Client: The target is the tubulin-binding prefolding complex subunit from Saccharomycetales.

Target sequence: MSSDTKTSGLSKEEKQRKFQQQYNDFQETINQLTEKINQLRGDYDEHTIVLDTLKKAPKDRNCYRMVGGVLISNTAEEAAQILETKAKNIVTALDNLSKELVKTHKEFEKWKKDTGVKIVRTD

Starting minibinder: MSEEEKRELLRELAREADRAAREAERSPEAYRRFERTMRKIERLLKENPQLAEGMDIFIVGPPQ

Co-folded model of the target and the binder:
Amino acid sequence: MSSDTKTSGLSKEEKQRKFQQQYNDFQETINQLTEKINQLRGDYDEHTIVLDTLKKAPKDRNCYRMVGGVLISNTAEEAAQILETKAKNIVTALDNLSKELVKTHKEFEKWKKDTGVKIVRTD
Amino acid sequence: MSEEEKRELLRELAREADRAAREAERSPEAYRRFERTMRKIERLLKENPQLAEGMDIFIVGPPQ
């Protein structure tokens, strides 16, 4: 099948649909990363509040965690160790997600330059 | 009741248990309220085990 500049309307329309899908994919990825980052920041803040409470409590105070749909008891000392590890893991996850968000944003900017796509939506 | 509504209920029950636990040192009634609230939490989790995925609940218990 030979191509023709005027008859490339199907190719032009196919390009526009492809570019719209790529734009949507970038926006969805950015939105998902941002939402997860916000969720993890909230989780981190909650963990630090509980850690402060545990450090003020007697080491043998009973604490209850939800694990696999069951409440399991621990001492405050054991719970503090668990929460400290969880908080560190949250920080690592936040760092990784933040790097991925920056990378995705850079890829989106490069994609806009490479395709010449004009973005007309306000968001 | 939607799953998000059940998750919010679980969070509210956890806050209620936490409040009751703080009051329990000076109030036998607060200790009983803590126990009732913990039983509500356990029942909700038994009926809805999927709630354990994607959320974390942590409750500091009453003084001994």

Consultant: All structures and binding effects discussed here are predicted by computation, not measured.

Client: What does V60Y do to the binder?

Consultant: Val60 sits in a binder loop, against the target's Cys63. Tyrosine here is expected to hurt binding badly, and the candidate has no reliable bound arrangement. The large ring may not fit with the loop's other residues as they stand.

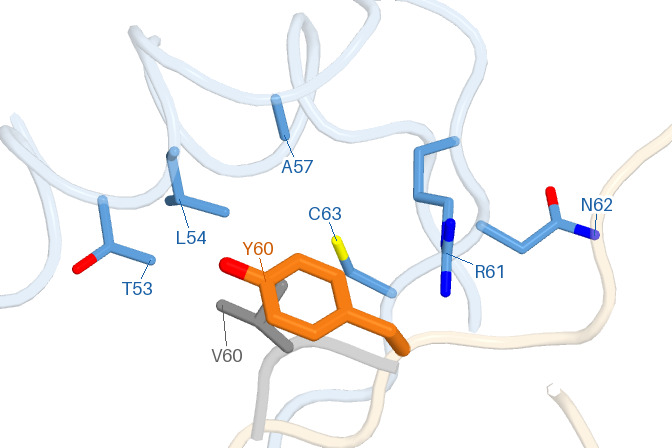
V60Y, with the old side chain in gray, the new one in orange, and target residues including Thr53, Leu54 and Cys63 in blue. In every panel, a dashed line is a polar contact in that particular model; the text follows the consensus of the predictions, so the two can differ.

Client: What about L45F, V60F and P63L together?

Consultant: Leu45, in the binder's second helix, meets target Met66, Gly69 and Leu71, while loop residues Val60 and Pro63 touch target Cys63 and Arg61, respectively. The combination is expected to hurt severely. Its placement is uncertain; added bulk is a possible cause, but no single mutation can be blamed.

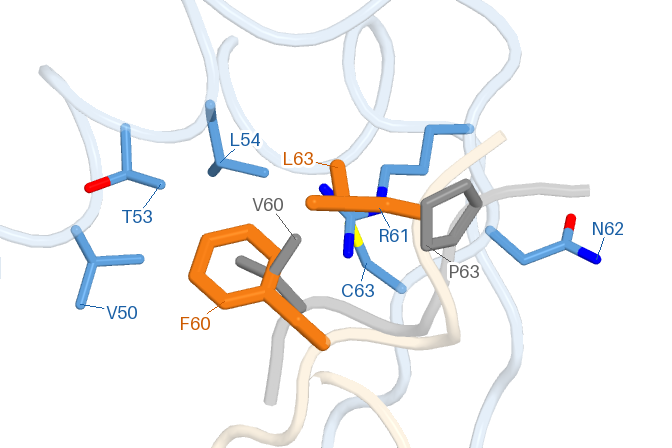
V60F and P63L near target Leu54, Arg61 and Cys63.

Client: And F58R?

Consultant: The binder's loop residue Phe58 lies among target Val50, Leu54, Cys63, Arg65, Ala79 and Leu83. Arginine is expected to hurt a great deal, leaving no dependable model of the complex. A positive charge probably suits neither this largely nonpolar patch nor the target's Arg65.

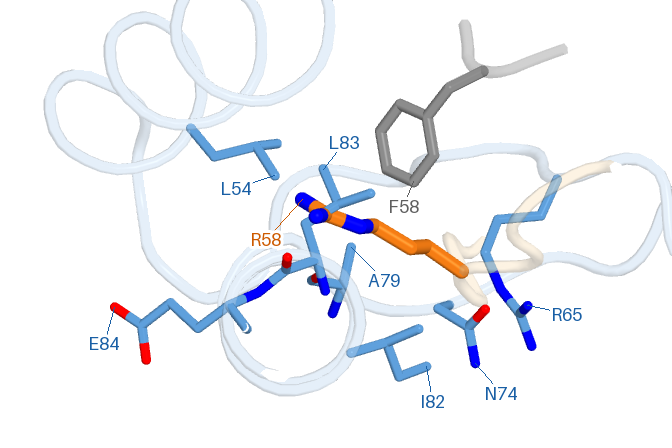
F58R laid onto the parent's pose, with target Leu54, Arg65, Ala79 and Leu83.

Client: How does D56A fare?

Consultant: Asp56, in the binder's loop, forms a salt bridge with target Lys86. In this parent, replacing it is expected to hurt. Alanine rests against target His47, but the bridge goes, as do binder Ile57's backbone hydrogen bond to target Met66 and binder Phe58's contact with target Cys63. This version of the loop may settle less well without the aspartate.

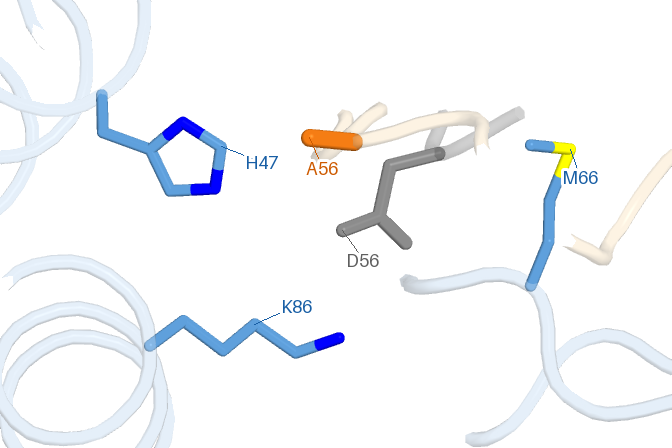
D56A with target His47, Met66 and Lys86.

Client: What happens with L51V, I59G and P63K?

Consultant: All are binder loop positions. Leu51 grazes target Met66, Ile59 pairs backbones with target Tyr64, and Pro63 leans on target Arg61. This candidate is expected to hurt.

Gly59 and Lys63 keep their predecessors' contacts, while Val51 has no stable partner. Other contacts shift: binder Asp56 gains a salt bridge to target Arg65, for example, but binder Glu42 and Leu45 leave target Leu71. Glycine may make the loop too flexible, though its effect is not isolated.

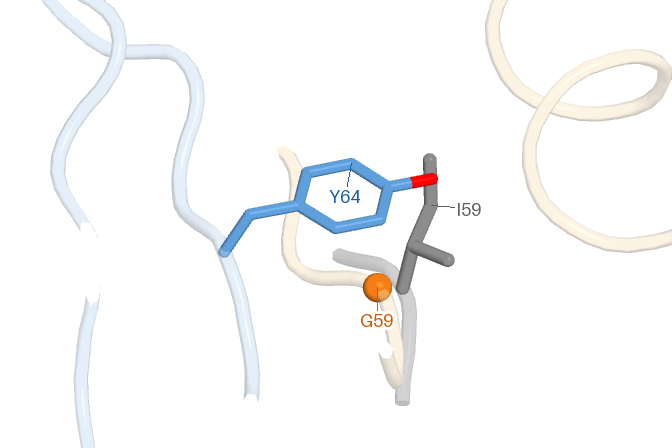
I59G beside target Tyr64.

Client: And G61A alone?

Consultant: The backbone of the binder's loop residue Gly61 hydrogen-bonds to target Arg61 and Asn62. Adding a methyl group is expected to hurt here. Alanine keeps those bonds and touches target Asn62 and Tyr64, but binder Phe58 loses target Leu54 and Cys63. Perhaps this loop cannot seat both the methyl and that ring well.

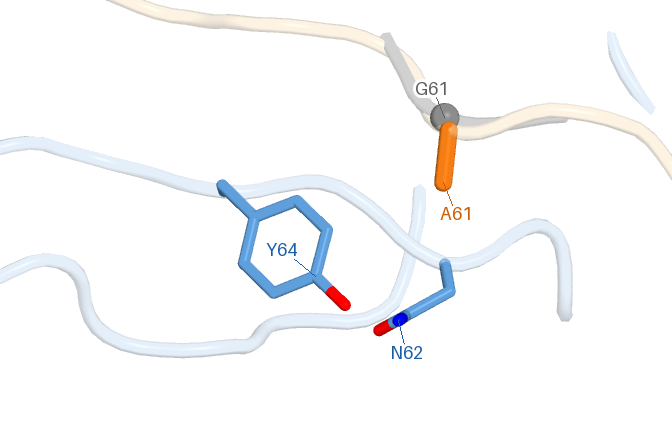
G61A with target Asn62 and Tyr64.

Client: What does F58V do?

Consultant: The parent is still the starting design, with Phe58 in the target patch around Val50, Leu54 and Leu83. Valine is expected to help, and this candidate becomes the parent.

Val58 retains only target Val50, Arg65 and Leu83. Binder Leu10 gains target Met66 and binder Asp56 gains target His47, although binder Ile57 loses its backbone bond. A compact, branched side chain may suit the extended loop while keeping the patch nonpolar.

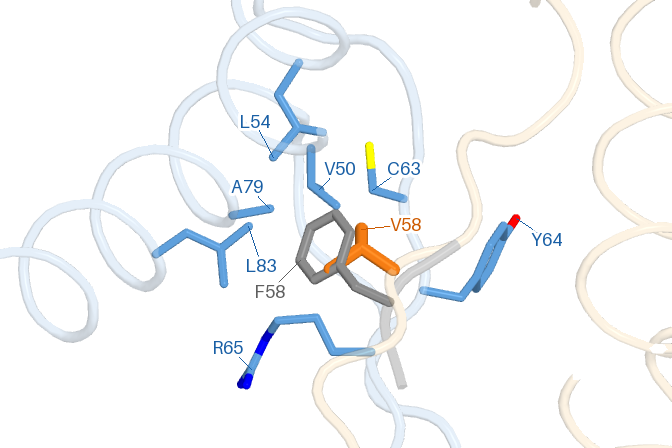
F58V among target Val50, Leu54, Arg65 and Leu83.

Client: How about P62D?

Consultant: Pro62, in the binder's loop, only brushes target Arg61. Aspartate is expected to hurt sharply, and the binder cannot be placed with confidence. So slight a contact does not explain the loss; proline's rigidity may hold the loop in shape.

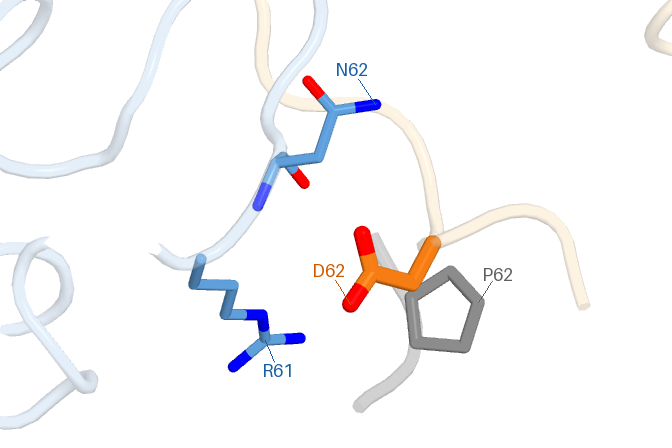
P62D near target Arg61 and Asn62.

Client: What does D56A do on the Val58 parent?

Consultant: Here binder Asp56 lies against target His47 and Lys86, with a hydrogen bond to the first and a salt bridge to the second. This time alanine is expected to help, so it is carried forward with F58V.

Ala56 nestles against target Glu46 and His47, and binder Val58 reaches target Leu54. The two small side chains plausibly let the loop settle along the target helix. The same mutation is unfavorable alongside binder Phe58, so its value depends on its neighbor.

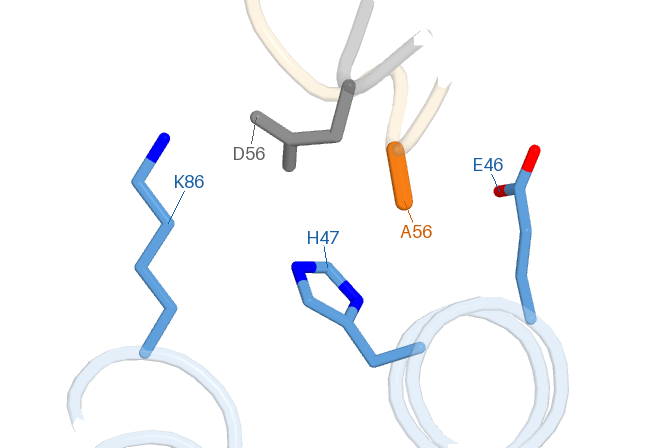
D56A with target Glu46, His47 and Lys86.

Client: What about E42K, A52S and G61A?

Consultant: Glu42, in the binder's second helix, touches target Leu71. In the binder's loop, Ala52 meets target Met66 and Gly68, and Gly61 bonds to target Arg61 and Asn62. The set is expected to make little difference, so the parent stays.

Lys42 has no lasting contact, Ser52 adds a hydrogen bond to target Gly68's backbone, and Ala61 adds packing against target Asn62 and Tyr64. Gains and losses may cancel.

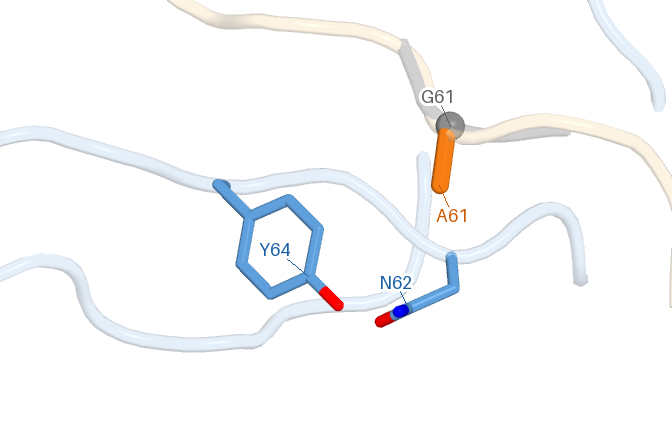
G61A beside target Asn62 and Tyr64.

Client: And E42Q, A52S and A56Q?

Consultant: Binder Glu42 and Ala52 have the contacts just described, and Ala56 touches target Glu46 and His47. Binding is expected to stay about the same, and none of these is kept.

Gln42 skims target Gly69 and Leu71, Ser52 again bonds to target Gly68, and Gln56 hydrogen-bonds to target His47 and, through its backbone, Glu46. The new bonds may only repay the cost of stripping water from polar groups.

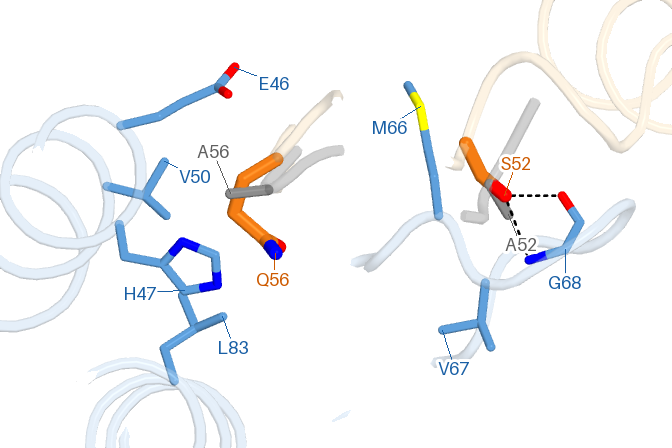
A56Q and A52S with target Glu46, His47, Met66 and Gly68.

Client: How do E42P, M55F and G61L fare?

Consultant: Binder Glu42 touches target Leu71, loop residue Met55 rests on target Met66, and Gly61 bonds to target Arg61 and Asn62. Together these are expected to hurt greatly, and no trustworthy complex emerges. Proline could disrupt the helix, or the larger side chains could crowd the loop.

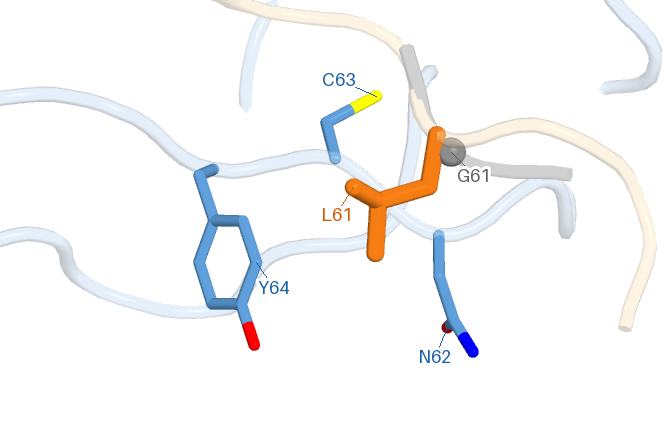
G61L near target Asn62, Cys63 and Tyr64.

Client: What about E42K by itself?

Consultant: Binder Glu42 lies against target Leu71. Reversing its charge is expected to neither help nor hurt, leaving the parent unchanged. Lysine touches the same leucine, and binder Ile59 adds packing with target Tyr64. Charge seems to matter little here, perhaps because either side chain offers a nonpolar stem.

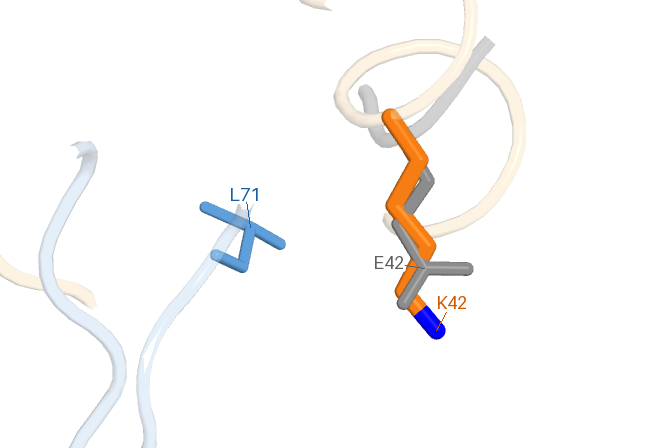
E42K beside target Leu71.

Client: And L10E, A52L and P63K?

Consultant: Leu10, in the binder's first helix, and loop residue Ala52 both contact target Met66, with Ala52 also meeting target Gly68. Binder Pro63 touches target Arg61. These mutations are expected to hurt heavily, and the binding geometry is unresolved. A charge beside the methionine or crowding at binder position 52 could be responsible, but the effects cannot be separated.

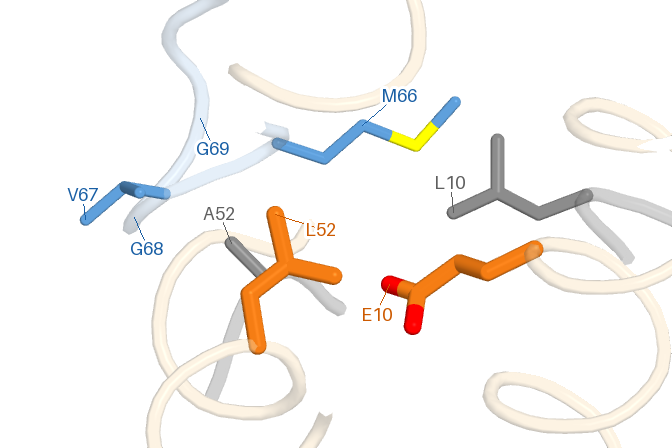
A52L and L10E near target Met66, Val67 and Gly68.

Client: What do M38L, I59L and G61F do?

Consultant: Met38, in the binder's second helix, lies against target Tyr64. Binder Ile59 pairs backbones with that tyrosine, and Gly61 bonds to target Arg61 and Asn62. The candidate is expected to hurt by a wide margin.

Those backbone bonds survive, Leu38 adds target Leu71, and Phe61 spreads over target Asn62, Cys63 and Tyr64. However, binder Ile41 loses target Leu71 and binder Val58 loses target Leu83. The ring may displace its neighbors, but the contacts hardly account for so large a drop.

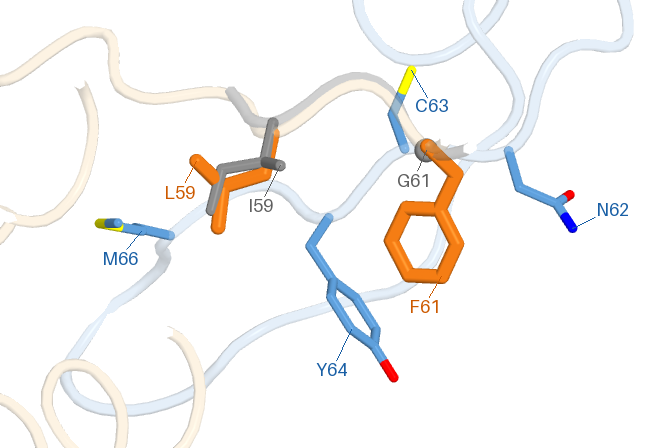
G61F and I59L with target Asn62, Cys63, Tyr64 and Met66.

Client: How about R11Y, V60Y and G61A?

Consultant: Arg11, in the binder's first helix, scarcely reaches target Glu46. Binder Val60 touches target Arg61 and Cys63, and Gly61 bonds to target Arg61 and Asn62. This combination is expected to help, and all three mutations enter the parent.

Tyr11 lies against target Glu46 and hydrogen-bonds to it. Tyr60 hydrogen-bonds to target Thr53 and sits among target Leu54, Ala57, Arg61 and Cys63. Ala61 keeps the backbone bonds and touches target Asn62. Binder Ala56 gains a backbone bond to target Glu46 and contact with Val50, while binder Val58 gives up target Arg65 and Leu83.

V60Y and G61A are each unfavorable in the starting design. The smaller residues at binder positions 56 and 58 may now give the loop room, or the three mutations may support one another; none can take the credit alone.

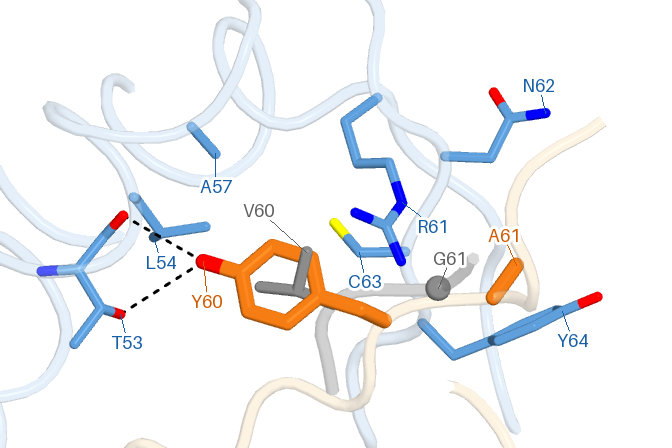
V60Y and G61A among target Thr53, Leu54, Ala57, Arg61 and Asn62.

Client: And A56H?

Consultant: Binder Ala56 now fits against target Glu46, His47 and Val50, with its backbone bonded to Glu46. Histidine is expected to hurt badly. It retains only target His47, and binder Tyr11 stops packing against target Glu46. A rigid ring probably fits this spot poorly, whereas flexible glutamine is tolerated in the earlier parent.

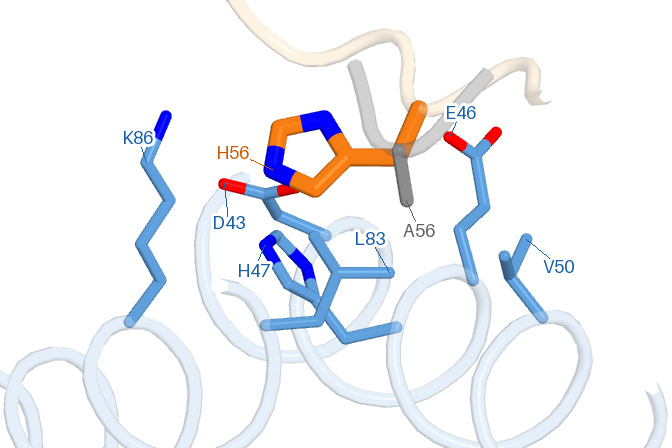
A56H near target Glu46, His47 and Val50.

Client: Which design comes out best overall?

Consultant: The one carrying R11Y, D56A, F58V, V60Y and G61A. It is predicted to bind far better than the start, with a confidently modelled interface.

Final sequence: MSEEEKRELLYELAREADRAAREAERSPEAYRRFERTMRKIERLLKENPQLAEGMAIVIYAPPQ

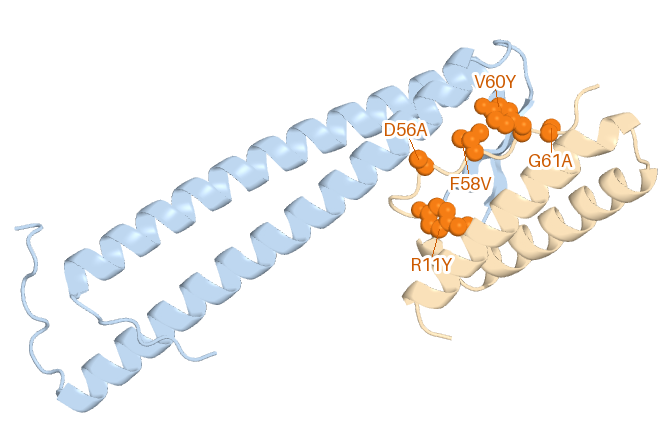
The final complex, with the target in pale blue, the binder in pale orange, and side chains that differ from the start as orange spheres.

Client: What does this target want from a binder?

Consultant: The predictions favor an extended binder loop whose positions 59 and 61 pair backbones with target Tyr64 and Asn62. Toward the target helix, they favor small Ala56, compact nonpolar Val58 and, in that setting, Tyr60 reaching target Thr53, accompanied by binder Ala61 and by Tyr11 at target Glu46.

Nonpolar binder side chains cover the target strands: Leu10, Leu45, Ala52 and Ile57 at target Met66, Met38 at target Tyr64, and Ile41 and Leu45 at target Leu71. Binder position 42 accepts either charge.

In the binder, the predictions disfavor arginine at 58, histidine at 56 and aspartate in place of Pro62. Bulky residues at 61 also look risky, though they appear only in combinations. Extra contacts alone do not ensure better predicted binding, and each loop side chain is best judged with its neighbors.